Reading the interface of a minibinder for uS19

A phenylalanine on a loop, right beside a cysteine, is the landmark of this site on small ribosomal subunit protein uS19 from Macrococcus. Our 74-residue minibinder starts with a helix laid against it.

Target: MLEMPICATDMCIYQSPEVEGKTQIYSFCGEVRIIDERAEKLLDQTLIFFGSNIKTRRQSAKVLTRHMHHLPIIIEPSIEWMYYPIHQSKTHFQLFIQHQMIYHFEGKKDQTRIFFINNMELVVPQNINFIHKQHQKALLLADLQSKIIKRQLHLSNYR

Starting binder: MKLRFIKETSEEEFAELLIEFLEDKGVKYVILRDEDGKIEEVPFEEFVKELEEILEKGKSPREFAKKIIHFVVF

Every structure and binding effect here, however plausible, is a prediction rather than a measurement. Each mutant is built on the baseline, the best design so far, and compared with it. Changed residues are always the binder's, and the partners they contact are the target's.

Q: Is valine in place of Leu17, with threonine in place of Leu18, an upgrade?

A: No, it's a large predicted downgrade. The leucines, on the first helix, touch the target's Asn118 and Phe28, respectively. The mutant has no reliable pose. Shorter, beta-branched residues may cost both reach and helix stability.

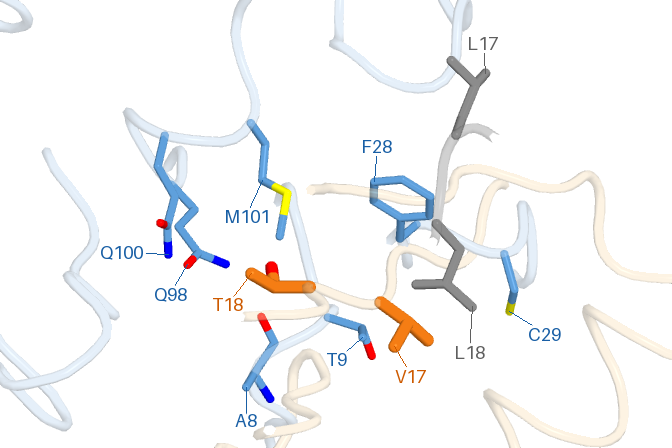
Val17 and Thr18 overlaid on the earlier pose near Phe28, with old side chains gray, new ones orange and target residues blue. Only one of the repeated predictions is pictured each time, with dashes for its possible hydrogen bonds; some don't hold up in repeat predictions, and the text doesn't count them.

Q: Which direction does binding move with glutamate in place of Arg33?

A: Downward, in the prediction. This strand arginine lies against the target's Glu3. Glutamate puts negative beside negative, which probably repels.

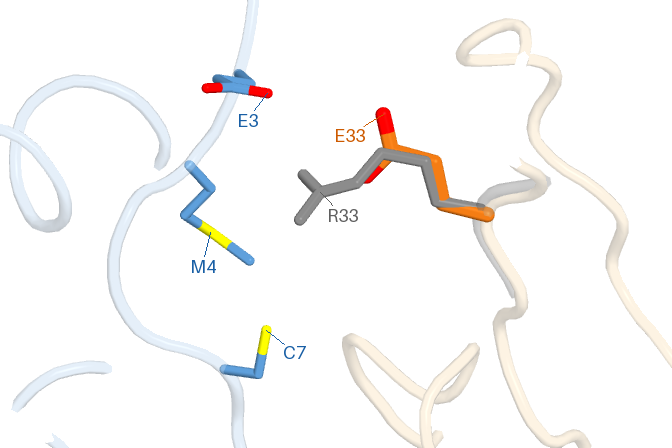
Glutamate replacing Arg33, near Glu3 and Met4.

Q: Would glycine in place of Arg33, plus isoleucine in place of Val73, strengthen the grip?

A: No, the predicted grip weakens. Glycine gives up Glu3, while isoleucine keeps valine's loop contacts with Ser78 and Ile79. The missing arginine is the likelier cause.

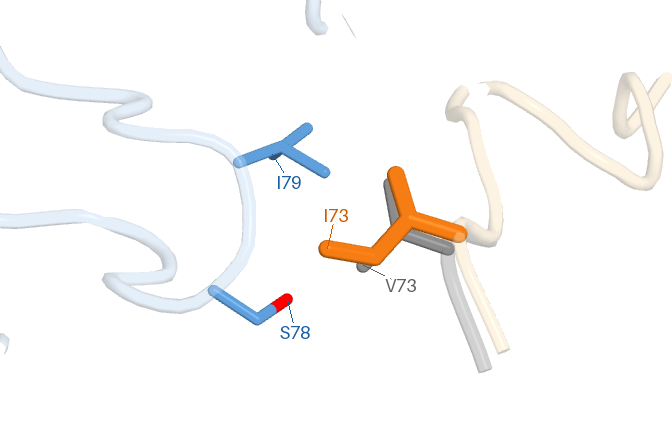
Isoleucine replacing Val73, near Ser78 and Ile79.

Q: With valine in place of Leu3 and histidine in place of Phe21, does the binder hold on differently?

A: Yes, it's predicted to lose hold. In the opening loop, valine trades Tyr14, Leu122 and Val124 for Tyr26. On the helix, histidine keeps Gln100, Met101 and Ile117 but is more polar. Either change could thin the hydrophobic contact.

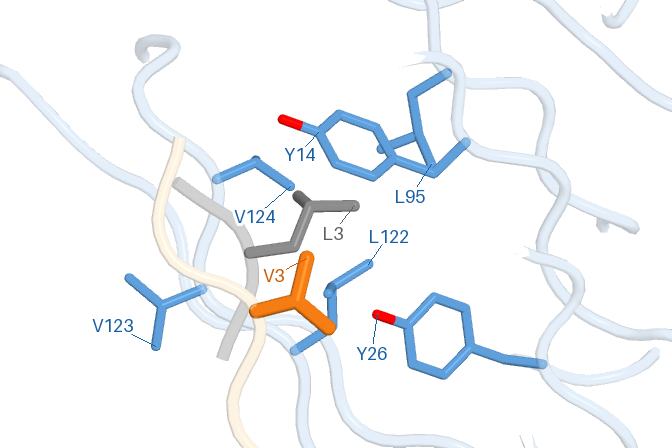
Valine replacing Leu3, near Tyr14, Tyr26, Leu122 and Val124.

Q: Is leucine in place of Ile68 an upgrade?

A: Yes, a predicted upgrade, and it becomes the baseline. This loop residue still touches the target's Thr9 and adds a backbone hydrogen bond to it. The binder's Arg33 and Ile69 also pick up Met4. Moving the side chain's branch outward may let the backbone settle closer.

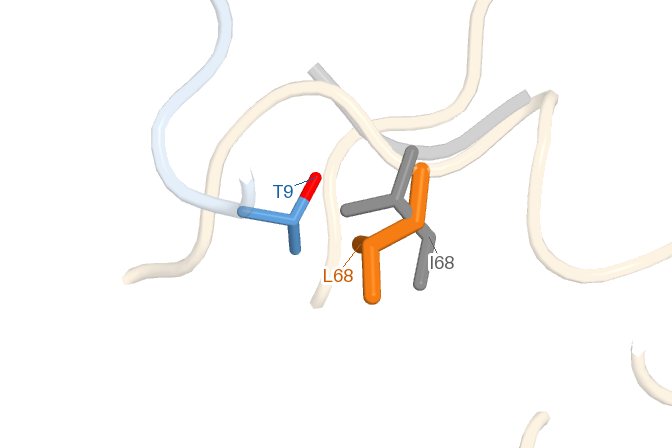
Leucine replacing Ile68, near Thr9.

Q: Where does binding go with phenylalanine in place of Leu17?

A: Sharply downward, as modelled. Contact shifts from Asn118 to Asn119, and the binder's Glu13 loses its hydrogen bond to Asn119. The ring may be too bulky for this polar corner.

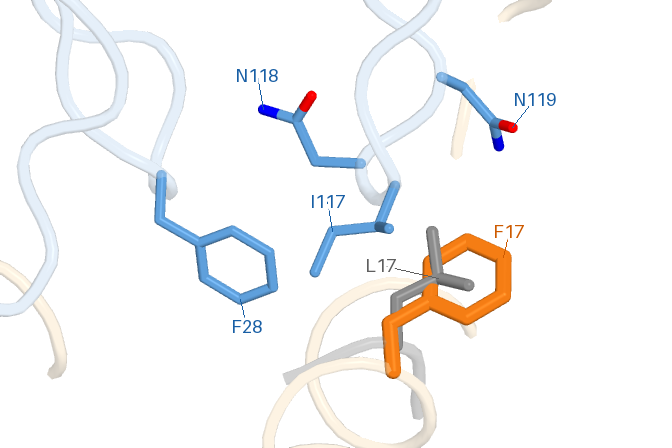
Phenylalanine replacing Leu17, near Asn118 and Asn119.

Q: Would tyrosine in place of Phe71 strengthen the grip?

A: No, predicted binding stays roughly level, so the baseline stands. Either ring on this strand meets Ala8 and Ile79, and the hydroxyl finds no new partner.

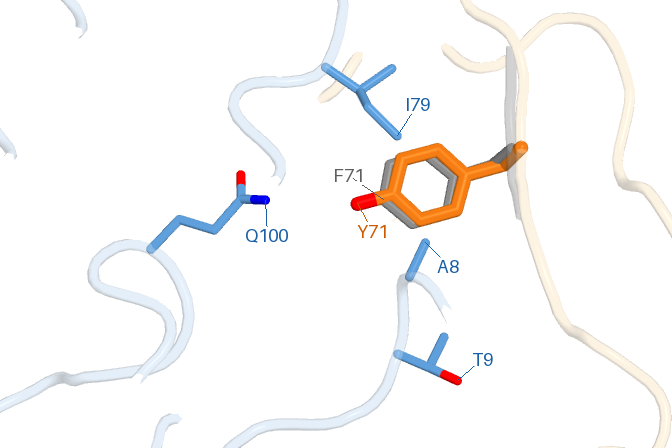
Tyrosine replacing Phe71, near Ala8 and Ile79.

Q: Does glutamate in place of Leu68 alter the binder's hold?

A: Yes, it's predicted to lose hold badly, with no dependable pose. Leucine sits snugly against Thr9, and tucking a charge there probably means shedding water with little in return.

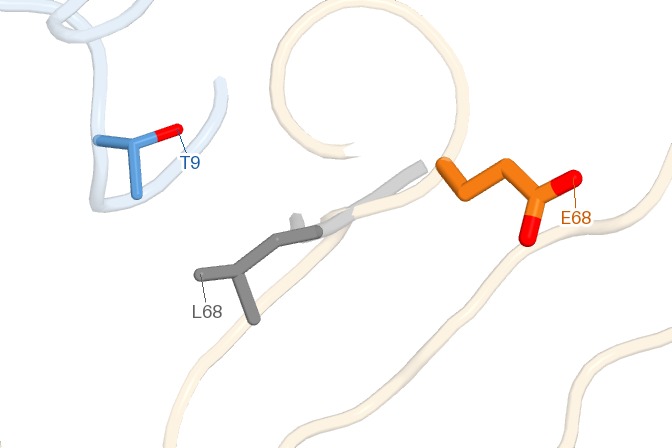
Glutamate replacing Leu68, overlaid on the earlier pose near Thr9.

Q: Is tryptophan in place of Phe5, with histidine in place of Arg62, an upgrade?

A: No, it's a predicted sideways move. In the opening loop, tryptophan adds Asn119 to the Met120 contact. On the third helix, histidine still touches Cys29 but lacks arginine's hydrogen bond to its backbone. Gain and loss may cancel.

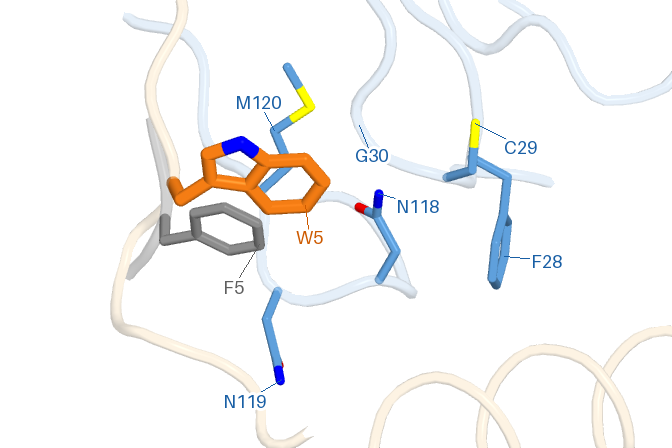
Tryptophan replacing Phe5, near Asn119 and Met120.

Q: Which way does binding move with arginine in place of Lys2?

A: Nowhere; the prediction stays flat. Both side chains only graze the target's strand around Glu121 and Leu122, so exchanging positive charges probably matters little.

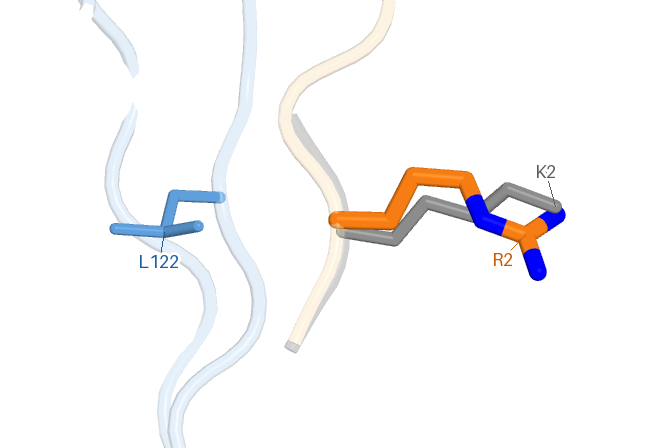
Arginine replacing Lys2, near Leu122.

Q: Would tryptophan in place of Met1 tighten the grip?

A: No, computed binding stays about where it was. The terminal methionine already covers a hydrophobic patch including Tyr14, Phe93, Leu95 and Val124. Tryptophan gains His87 but drops Leu122, apparently an even trade.

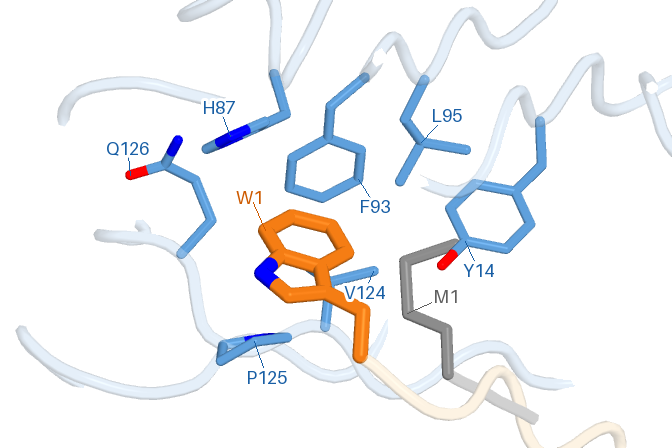
Tryptophan replacing Met1, with the old binder overlaid, near Tyr14, His87 and Phe93.

Q: With lysine in place of Arg33, does the binder hold on differently?

A: Yes, its predicted hold loosens. Lysine forms a salt bridge with Glu3 but loses arginine's hydrogen bond to the Met4 backbone. Charge alone seems insufficient: arginine's broad, branched tip can serve both partners.

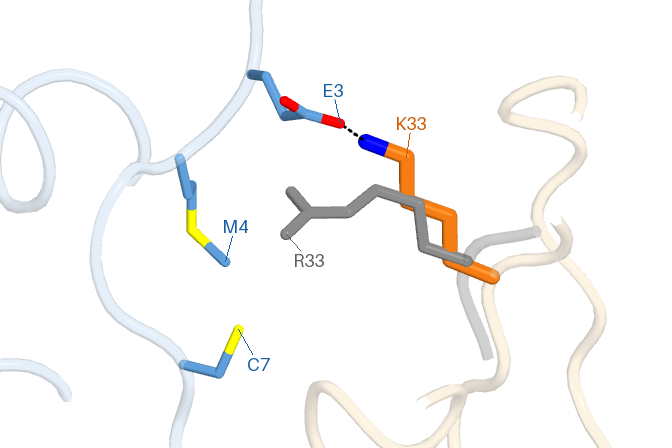
Lysine replacing Arg33, near Glu3 and Met4.

Q: Is valine in place of Phe21, with methionine in place of Arg62, an upgrade?

A: No, it's a steep predicted downgrade. Valine keeps Ile117 but no longer reaches Gln100 or Met101, and methionine loses the hydrogen bond to Cys29. The earlier histidine mutant lost that bond and stayed level, which casts suspicion on the missing ring.

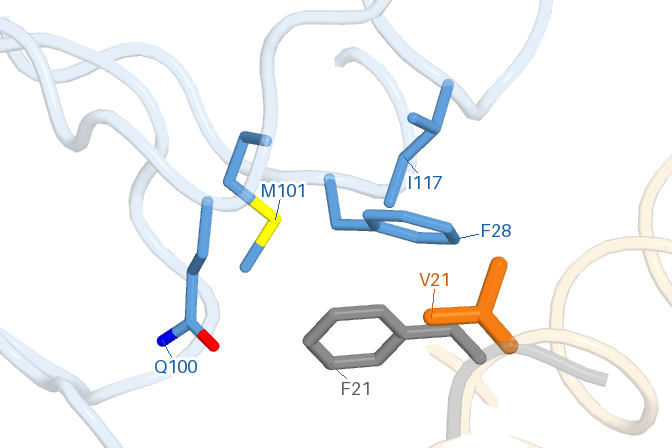
Valine replacing Phe21, near Gln100, Met101 and Ile117.

Q: Which direction does binding take with aspartate in place of Phe21 and isoleucine in place of Phe71?

A: Far downward, by prediction, and no trustworthy pose emerges. Rings leave both the Met101 and Ile79 patches, and aspartate brings charge to a largely greasy spot. Their separate costs are unknown.

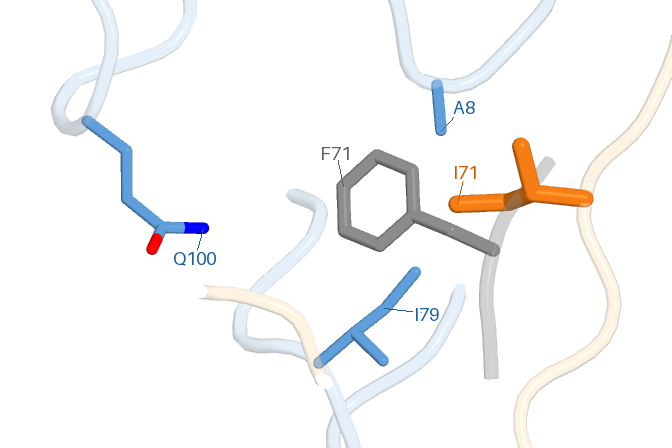
Isoleucine replacing Phe71, near Ala8 and Ile79.

Q: Would isoleucine in place of Leu18, plus tyrosine in place of His70, strengthen the grip?

A: Yes, predicted binding strengthens, and both changes join the baseline. Isoleucine keeps Phe28, which the binder's Phe21 now touches too. On the last strand, tyrosine retains Phe50, Ile79 and Trp81 and also reaches Glu76. A larger ring with a polar tip plausibly suits this aromatic patch with an acidic edge.

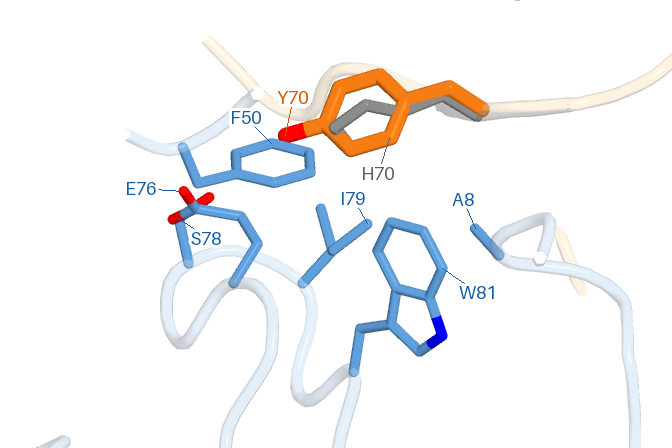
Tyrosine replacing His70, near Phe50, Glu76, Ile79 and Trp81.

Q: Do leucine in place of Ile18 and glycine in place of Lys59 alter the hold?

A: Not really; it's predicted to be the same as before. Leucine also meets Phe28, and loop position 59 has no lasting contact either way. That hints, without proof, that Tyr70 drove the previous gain. The baseline keeps Ile18.

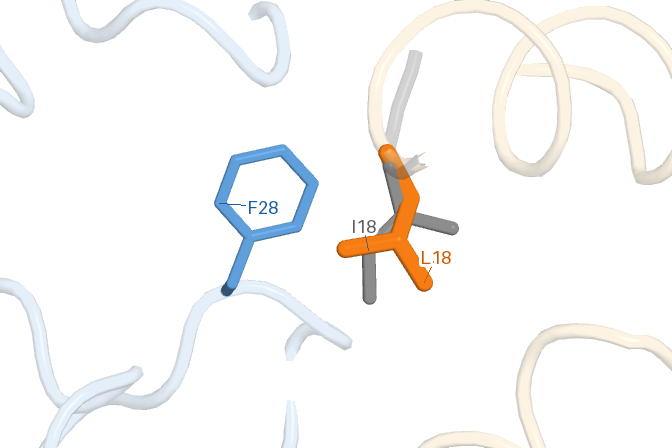
Leucine replacing Ile18, near Phe28.

Q: Is serine in place of Ile6 an upgrade?

A: No, the prediction moves sideways. This loop isoleucine touches Phe115 and Asn119 through Glu121, with a backbone hydrogen bond to Asn119, whereas serine just brushes Met120 and Glu121. Neighboring binder residues rearrange, but the contacts don't explain why the loss costs so little.

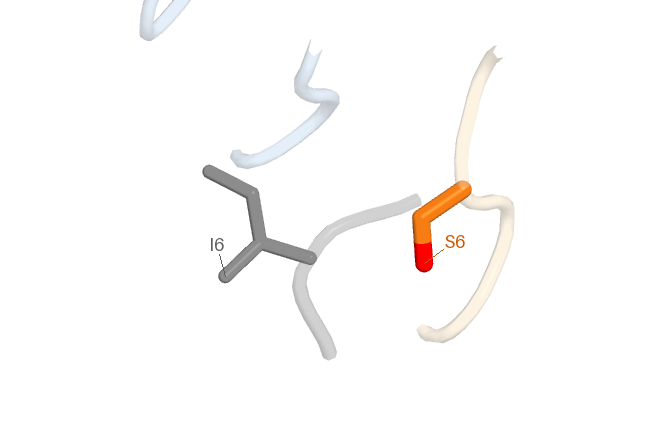
Serine replacing Ile6, with the old binder overlaid.

Q: Where does binding head with tyrosine in place of Lys2 and isoleucine in place of Phe71?

A: Steeply downward, as computed. Position 2 loses its backbone hydrogen bond with Val123, and isoleucine keeps Ile79 but misses Ala8. Both mutants carrying Ile71 fare badly, suggesting the ring matters, though neither isolates it.

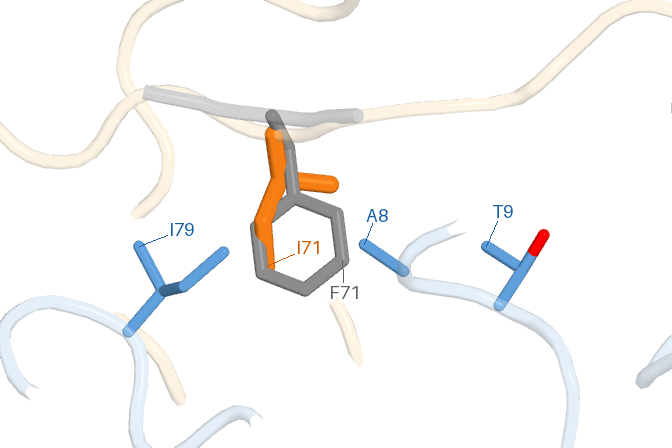
Isoleucine replacing Phe71, near Ala8, Thr9 and Ile79.

Q: Would methionine in place of Leu3, plus tyrosine in place of Phe5, strengthen the grip?

A: Yes, predicted binding strengthens, and both changes are kept. Methionine retains Tyr26, Phe116, Met120 and Leu122, and its longer, flexible chain also reaches Met11 and Cys12. Tyrosine adds Asn119 to Met120. Fuller coverage may outweigh the hydrogen bonds lost to Val123 and Cys29, though neither change can claim sole credit.

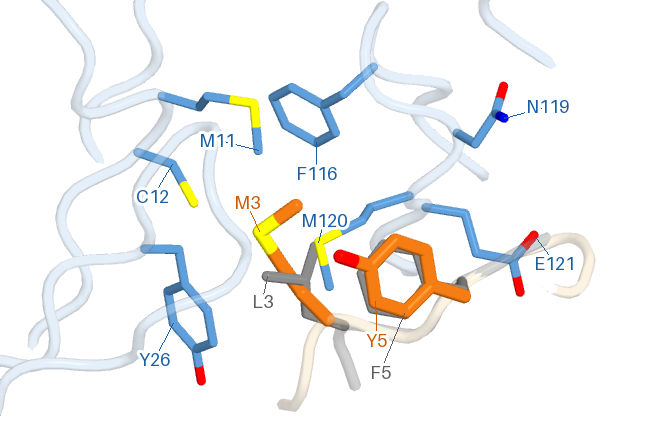
Methionine replacing Leu3 and tyrosine replacing Phe5, near Met11, Cys12, Tyr26, Asn119 and Met120.

That mutant is the best overall. It carries Met3, Tyr5, Ile18, Leu68 and Tyr70, has a confidently modelled interface, and is predicted to bind far better than the starting design.

Final binder: MKMRYIKETSEEEFAELIIEFLEDKGVKYVILRDEDGKIEEVPFEEFVKELEEILEKGKSPREFAKKLIYFVVF

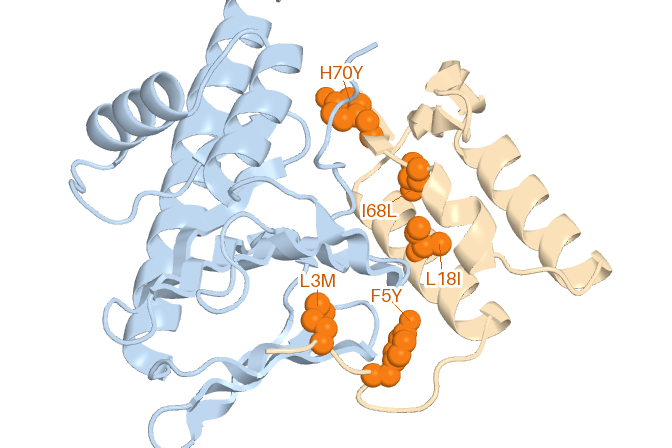
The final complex, with the target pale blue, the binder pale orange and changed side chains as orange spheres.

So what does this target want? The predictions favor hydrophobic coverage with a few well-placed polar contacts. On the binder's first helix, that means leucine at 17, leucine or isoleucine at 18 against the target's Phe28, and phenylalanine at 21 against Met101 and Ile117. The opening loop does best with methionine at 3 and tyrosine at 5, over the target's strands around Tyr26 and Met120.

At the binder's other end, they favor leucine at 68 against the target's Thr9, tyrosine at 70 against Phe50 and Trp81, and phenylalanine or tyrosine at 71 against Ala8 and Ile79. Position 33 prefers arginine, facing the target's Glu3 and Met4.

They argue against negative charge at 33 or 68, even lysine at 33, and a bulky ring at 17. Less certainly, since those changes come in pairs, they discourage shrinking positions 3, 17, 18, 21 or 71. Binder positions 1, 6 and 59 appear more forgiving.